The target is a bacterial DUF5615 domain-containing protein.

Target sequence: MTPVRFLFDEDCNARIVRGIRRRTSKFDLITIHESGLDSAKDFDVLAHAAMEGRVVVSHDVRTMTVYANFRLLAGLPMAGLLLIPQTYPVGQAIEDLLLIAEVSTAEEWQGRVIFLPL

Starting binder sequence: HSAAAFLPFPRNWPWYRRAVRQGFYELNPDFGEDDEAALDRQLDRQEADYEELFRKVEAKRAQ

Every structure and binding outcome described here was predicted by computer, and none was measured in an experiment.

The first candidate put valine in place of the binder's Ala38 and aspartate in place of its Leu43, and computed binding went down sharply. Val38 rested against the target's Leu73, which alanine had only grazed, while Asp43 lost leucine's faint contact with the target's Asn69. The binder's Tyr16 and Gln42 also gave up hydrogen bonds to Asn69, so the pair may have unsettled that patch. The starting sequence remained the best design so far.

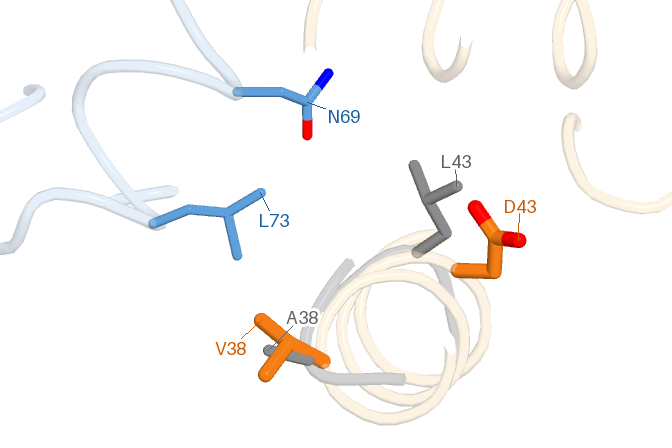
Valine in place of Ala38 and aspartate in place of Leu43 near the target's Asn69 and Leu73, with old side chains gray, new ones orange and target residues blue. These views use one predicted model apiece and draw its polar contacts as dashes; the text follows the consensus of the predictions, so the two can differ.

With tyrosine in place of both Ala19 and Leu39, computed binding went down. Ala19, in the binder's first helix, had brushed the target's Val66, whereas Tyr19 lay against the target's Arg62 and hydrogen-bonded to its backbone. Tyr39, like the leucine, hardly reached the target. These contacts do not explain the decline, and neither replacement was kept.

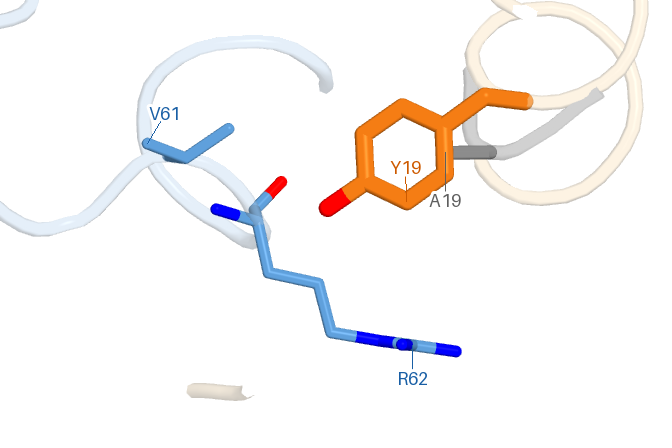
Tyrosine in place of Ala19, with the target's Val61 and Arg62.

Asparagine in place of Gln46 and leucine in place of Tyr50, both in the second helix, sent computed binding far down. The shorter amide traded a hydrogen bond to the target's Asn69 for one to the backbone of Val113. Tyr50 had lain against the target's Leu118 and bonded to the backbone of Pro117, but leucine has no polar group and touched Ile114 instead. Either change could have contributed, and both were discarded.

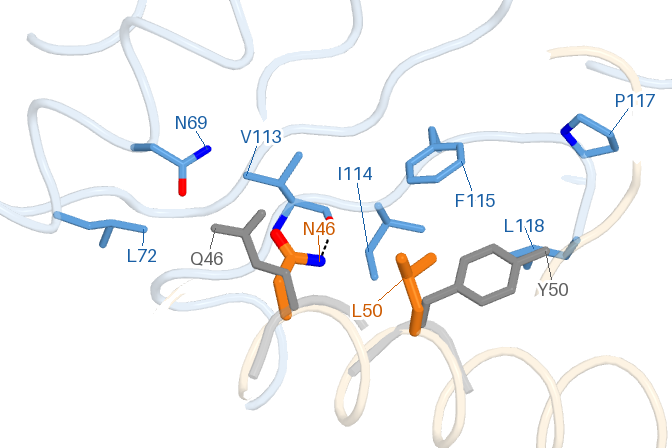
Leucine in place of Tyr50 and asparagine in place of Gln46, with target residues including Asn69, Val113, Ile114, Pro117 and Leu118.

Computed binding also went down with tyrosine in place of both Phe6 and Arg61. Binder position 6 had no lasting target contact either way. Arg61 had formed a salt bridge with the target's Asp96, leaned on Leu99 and bonded to the backbone of Leu118. Tyrosine did none of this, making it the likelier cause. The pair was dropped.

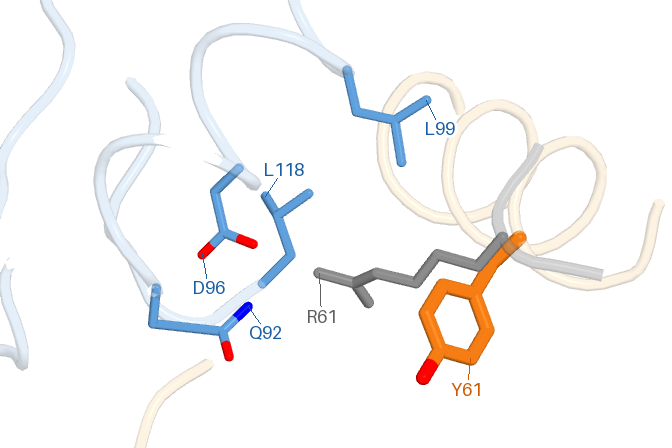
Tyrosine in place of Arg61, with the target's Asp96, Leu99 and Leu118.

The next candidate had phenylalanine in place of Tyr16 and tryptophan in place of Lys60, and its computed binding went down. Without a hydroxyl, Phe16 stayed against the target's Phe115 but lost Thr65 and the hydrogen bond to Asn69. Trp60 still covered the target's Leu99, Glu102 and Val103, but could not form lysine's salt bridge with Glu102. Each rejected replacement removed a polar interaction, and either loss may have mattered.

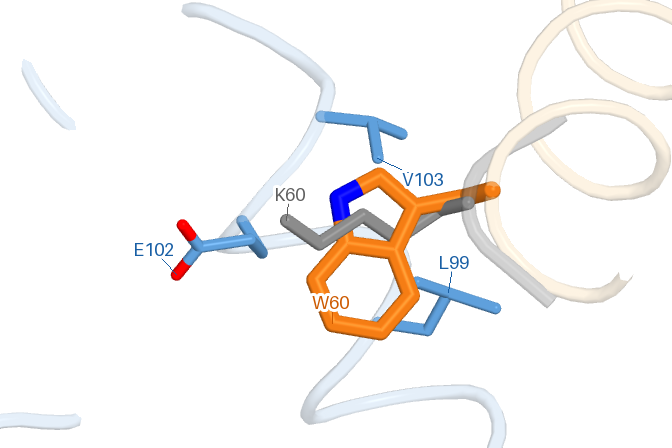
Tryptophan in place of Lys60, with the target's Leu99, Glu102 and Val103.

Lysine in place of Leu27, together with isoleucine in place of Tyr50, brought computed binding down steeply. Leu27 had nestled against the target's Tyr67 and Phe70, while the charged lysine touched Val66 and Tyr67 and left Phe70. Ile50 behaved as leucine had, meeting the target's Ile114 and losing Pro117 and Leu118. The repetition suggested that a purely hydrocarbon side chain suits position 50 poorly. The starting design stood.

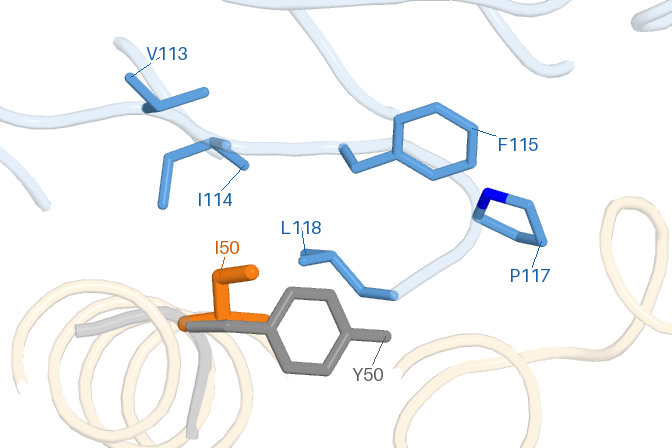
Isoleucine in place of Tyr50, with the target's Ile114, Pro117 and Leu118 among the residues drawn.

When methionine went in place of Val20 and tyrosine in place of Gln42, computed binding went down heavily. Binder position 20 shifted from the target's Asn69 to Thr65. Gln42 had hydrogen-bonded to the Asn69 side chain and to the backbone of Asn69 and Leu73, whereas tyrosine merely lay against Asn69 and Leu72. The binder's Tyr16 lost its bond to Asn69 too. Larger side chains may have crowded this area, and both were set aside.

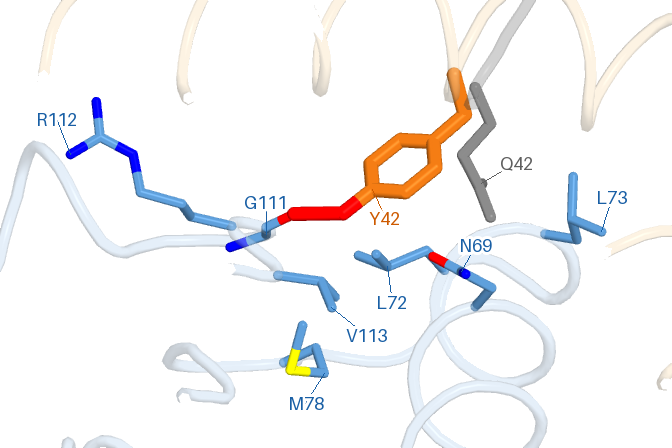
Tyrosine in place of Gln42, with target residues including Asn69, Leu72 and Leu73.

Valine in place of Leu7 and tryptophan in place of Glu52 took computed binding down. The valine lost only a glancing contact with the target's Pro117. Glu52 had formed a salt bridge with the target's Arg112 while sitting near the similarly charged Glu108. Tryptophan spread across both, along with Ser104, Trp109 and Ile114, but gave up the bridge. Broader contact was evidently not enough, and the candidate was rejected.

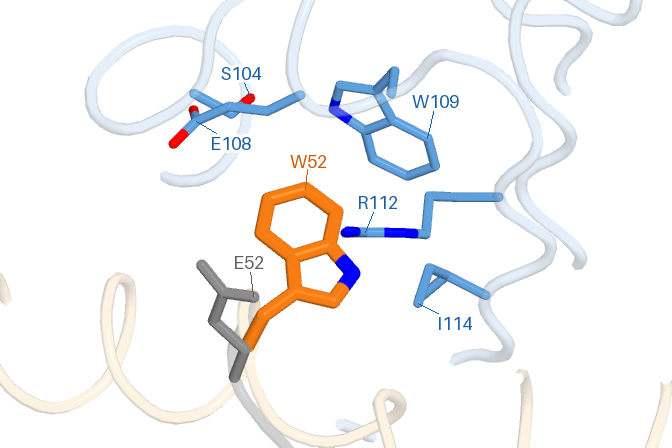
Tryptophan in place of Glu52, with the target's Ser104, Glu108, Trp109, Arg112 and Ile114.

Computed binding held about level with valine in place of Phe6 and methionine in place of Phe54. Binder position 6 still had no stable contact, and methionine touched the target's Leu118 as the ring had. A nonpolar side chain seemed sufficient there, but with no gain, neither change was adopted.

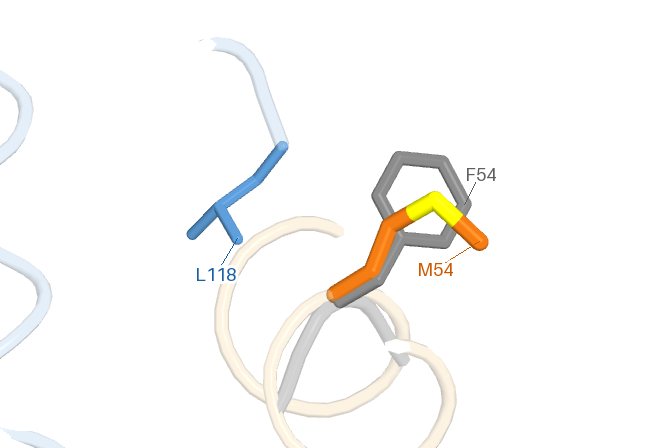
Methionine in place of Phe54, beside the target's Leu118.

Serine in place of Leu7 and phenylalanine in place of Trp15 likewise left computed binding essentially unchanged. Ser7 lost the faint touch on the target's Pro117, and the smaller ring at position 15 no longer reached the target's Val61. Both contacts appeared dispensable, and the starting design stayed.

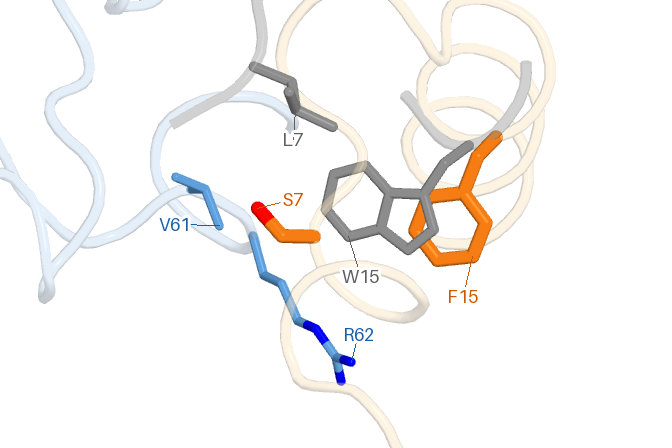
Phenylalanine in place of Trp15 and serine in place of Leu7, with the target's Val61 and Arg62.

A candidate with isoleucine in place of Leu7 and histidine in place of Pro8 showed little change in computed binding and was not kept. Neither new residue in this binder loop held a contact with the target. The tolerance of position 7 suggested that tryptophan at 52 had been the costlier part of the earlier pairing.

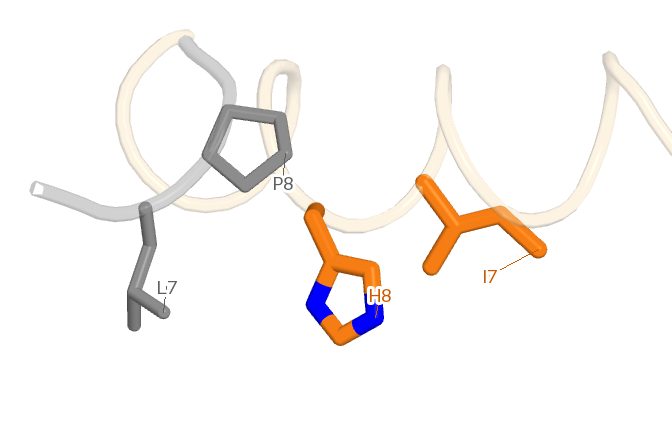
Histidine in place of Pro8 and isoleucine in place of Leu7, with the old binder laid onto the new pose and no target residue close enough to draw.

Computed binding went down with methionine in place of Pro8 and tyrosine in place of Leu53. Met8 stayed clear of the target. Tyr53 kept leucine's contacts with the target's Trp109, Ile114 and Leu118, bonded to Ser104 and reached Arg112. Meanwhile, the binder's Asp49 and Glu52 both lost their salt bridges to Arg112. The rigid ring may have disturbed that arrangement, and the pair was discarded.

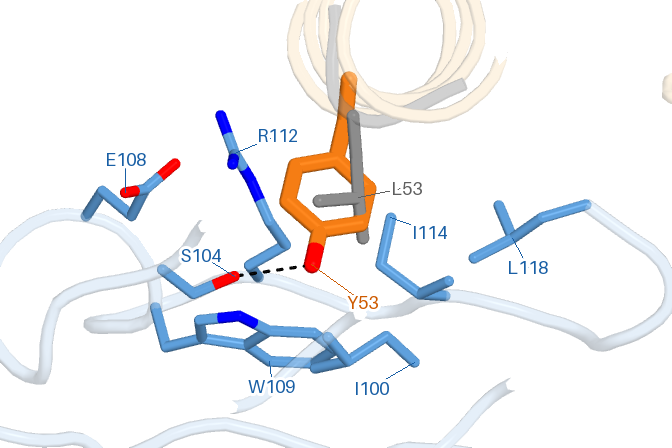
Tyrosine in place of Leu53, with target residues including Ser104, Trp109, Arg112, Ile114 and Leu118.

Asparagine in place of Gln46, this time with arginine in place of Glu52, also moved computed binding down. Asn46 kept the hydrogen bond to the target's Asn69 but lost Val113, and the binder's Gln42 lost its bonds to Asn69. Arg52 set a positive charge beside the target's Arg112, where there had been a salt bridge. Repulsion and shorter reach were both plausible causes, and neither replacement was retained.

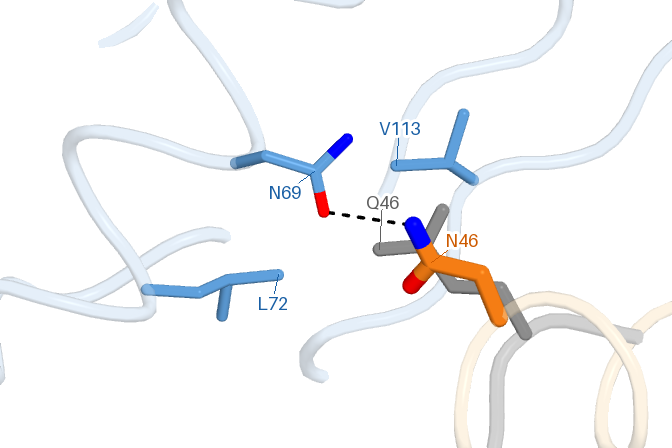
Asparagine in place of Gln46, with the target's Asn69, Leu72 and Val113.

With glutamine in place of Leu43 and glutamate in place of Asp49, computed binding went down. Gln43 skimmed the target's Asn69 much as leucine had. Glu49 kept its charge but lost the salt bridge to the target's Arg112, bonding to it through its own backbone instead. The binder's Gln46 and Tyr50 also lost their holds on Val113 and Pro117, respectively, hinting at a local shift. This pair was dropped as well.

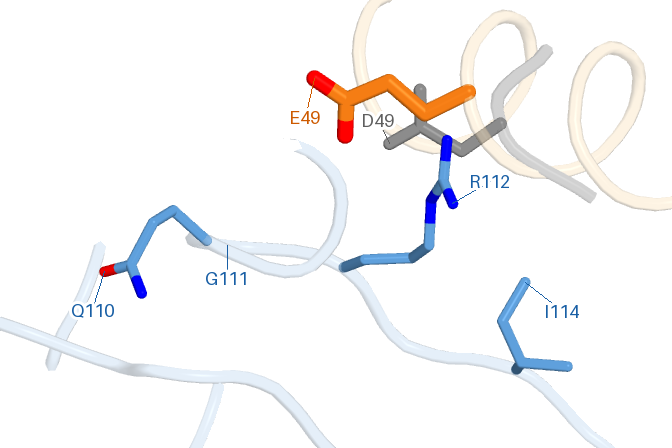
Glutamate in place of Asp49, with the target's Arg112 and Ile114 among the residues drawn.

Asparagine in place of Asp49 and glutamine in place of Tyr50 made no real difference to computed binding. Asn49 still lay against the target's Arg112 without a salt bridge, so that bridge seemed nonessential. Gln50 touched the target's Ile114 and Phe115 and bonded to the Phe115 backbone. Unlike leucine and isoleucine, it preserved a hydrogen bond to the target's main chain, which may be what this position needs. The starting sequence was still the best design so far.

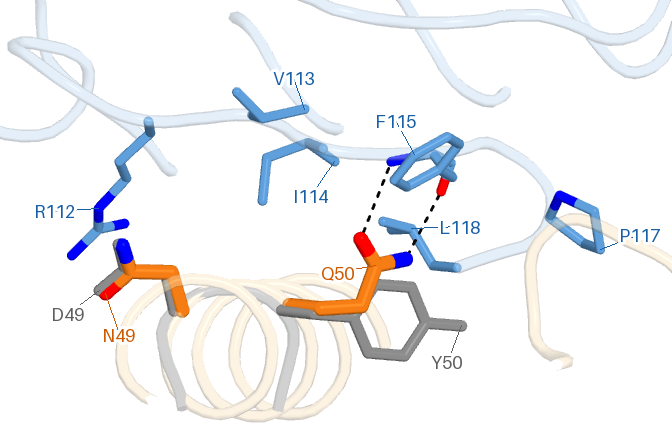
Glutamine in place of Tyr50 and asparagine in place of Asp49, with target residues including Arg112, Ile114 and Phe115.

Leucine in place of Phe24 and aspartate in place of Glu52 sent computed binding up. Leu24 kept the ring's contacts with the target's Asn69, Phe70 and Leu73, and the binder's Phe31 now reached Leu73 too. Asp52 kept the salt bridge to the target's Arg112 but no longer sat near Glu108. Less repulsion or a neater nonpolar fit could explain the gain. Both replacements were carried forward into the new best design so far.

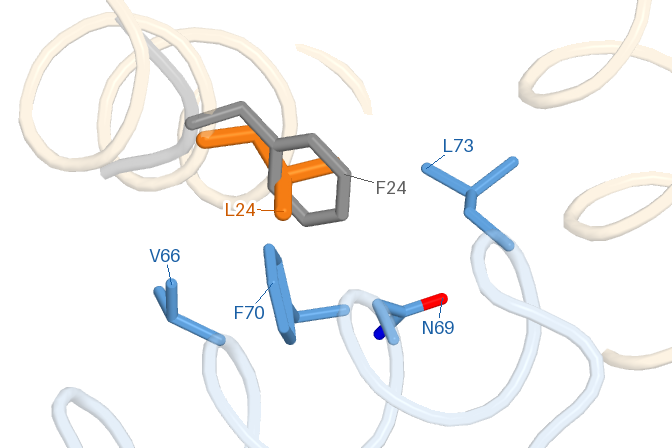
Leucine in place of Phe24, with the target's Val66, Asn69, Phe70 and Leu73.

On that background, tryptophan in place of Ala3 and leucine in place of Arg61 left computed binding about where it was. Trp3 reached the target's Val61, Arg62 and Thr65, where alanine had made no lasting contact. Leu61 lost arginine's polar interactions but, unlike tyrosine, stayed against the target's Leu99. A gain may have offset a loss, or the Leu99 contact may have sufficed. Neither was kept.

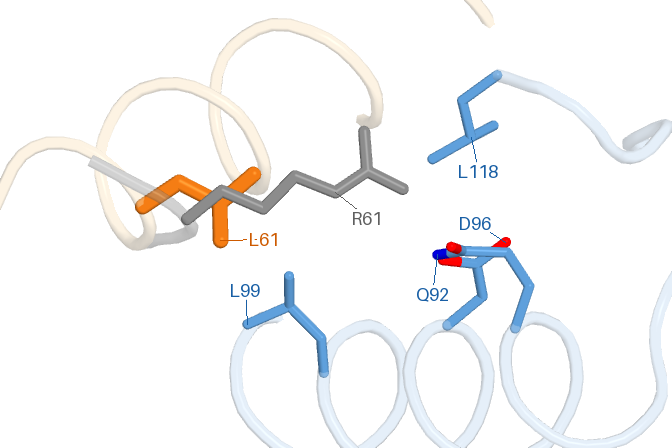
Leucine in place of Arg61, with the target's Asp96, Leu99 and Leu118.

Computed binding hardly moved with valine in place of Gln42 and glutamine in place of Asp52. Val42 touched only the target's Leu72, and Gln52 exchanged the salt bridge to the target's Arg112 for a hydrogen bond. Gln42's hydrogen bonds thus looked expendable, so the earlier drop with tyrosine more likely reflected its bulk or the accompanying Met20. The best design so far was unchanged.

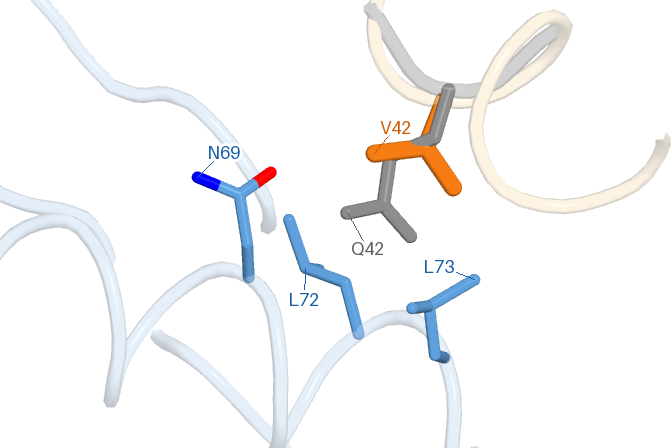
Valine in place of Gln42, with the target's Asn69, Leu72 and Leu73.

With valine in place of Phe9 and methionine in place of Leu53, computed binding went up. Phe9 had by then been touching the target's Pro85, Phe115 and Pro117. Valine kept only Phe115, but the binder's Pro10 and Trp13 joined it there. Met53 retained the target's Trp109, Ile114 and Leu118 and added Ser104, without the loss of salt bridges seen with tyrosine. A resettled loop or methionine's flexibility may have helped, and both replacements were kept.

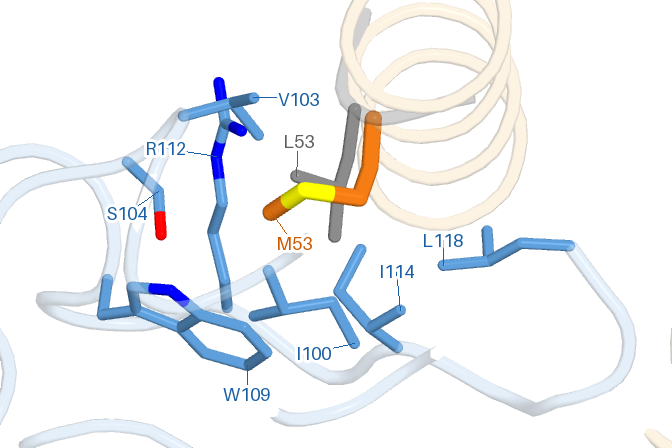
Methionine in place of Leu53, with target residues including Ser104, Trp109, Ile114 and Leu118.

That candidate was the best overall, carrying Val9, Leu24, Asp52 and Met53. Its computed binding was far above that of the starting design, and its interface was predicted with confidence.

Final binder sequence: HSAAAFLPVPRNWPWYRRAVRQGLYELNPDFGEDDEAALDRQLDRQEADYEDMFRKVEAKRAQ

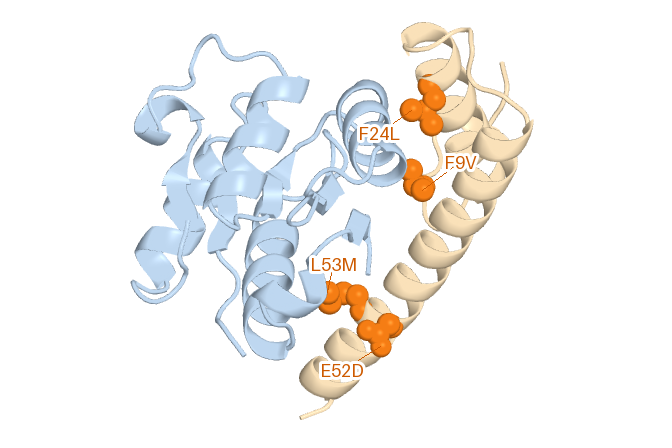
The whole final complex, with the target pale blue, the binder pale orange and the side chains that differ from the start shown as orange spheres.

For this target, the predictions favor nonpolar side chains of moderate size: leucines at binder positions 24 and 27 against the target's Val66 and Phe70, methionine at 53 against Trp109, Ile114 and Leu118, and valine at 9 with Pro10 and Trp13 around Phe115. Among polar contacts, they favor Tyr16 and Gln46 reaching the target's Asn69, tyrosine or glutamine at 50 to bond to the target's backbone, and a short acid or an amide at 49 and 52 beside Arg112. Binder Lys60 and Arg61 complement the target's Glu102 and Asp96, although position 61 also tolerated leucine.

The predictions argue against large aromatic replacements at binder positions 42, 52, 53, 60 and 61, leucine or isoleucine at 50, polar residues at 43, and a positive charge facing the target's Arg112. Because every replacement was tried in a pair, these preferences remain inferences. Across the candidates, extra contact alone was a poor guide, and computed binding went up with modest changes that preserved the polar interactions at the target's Asn69 and Arg112.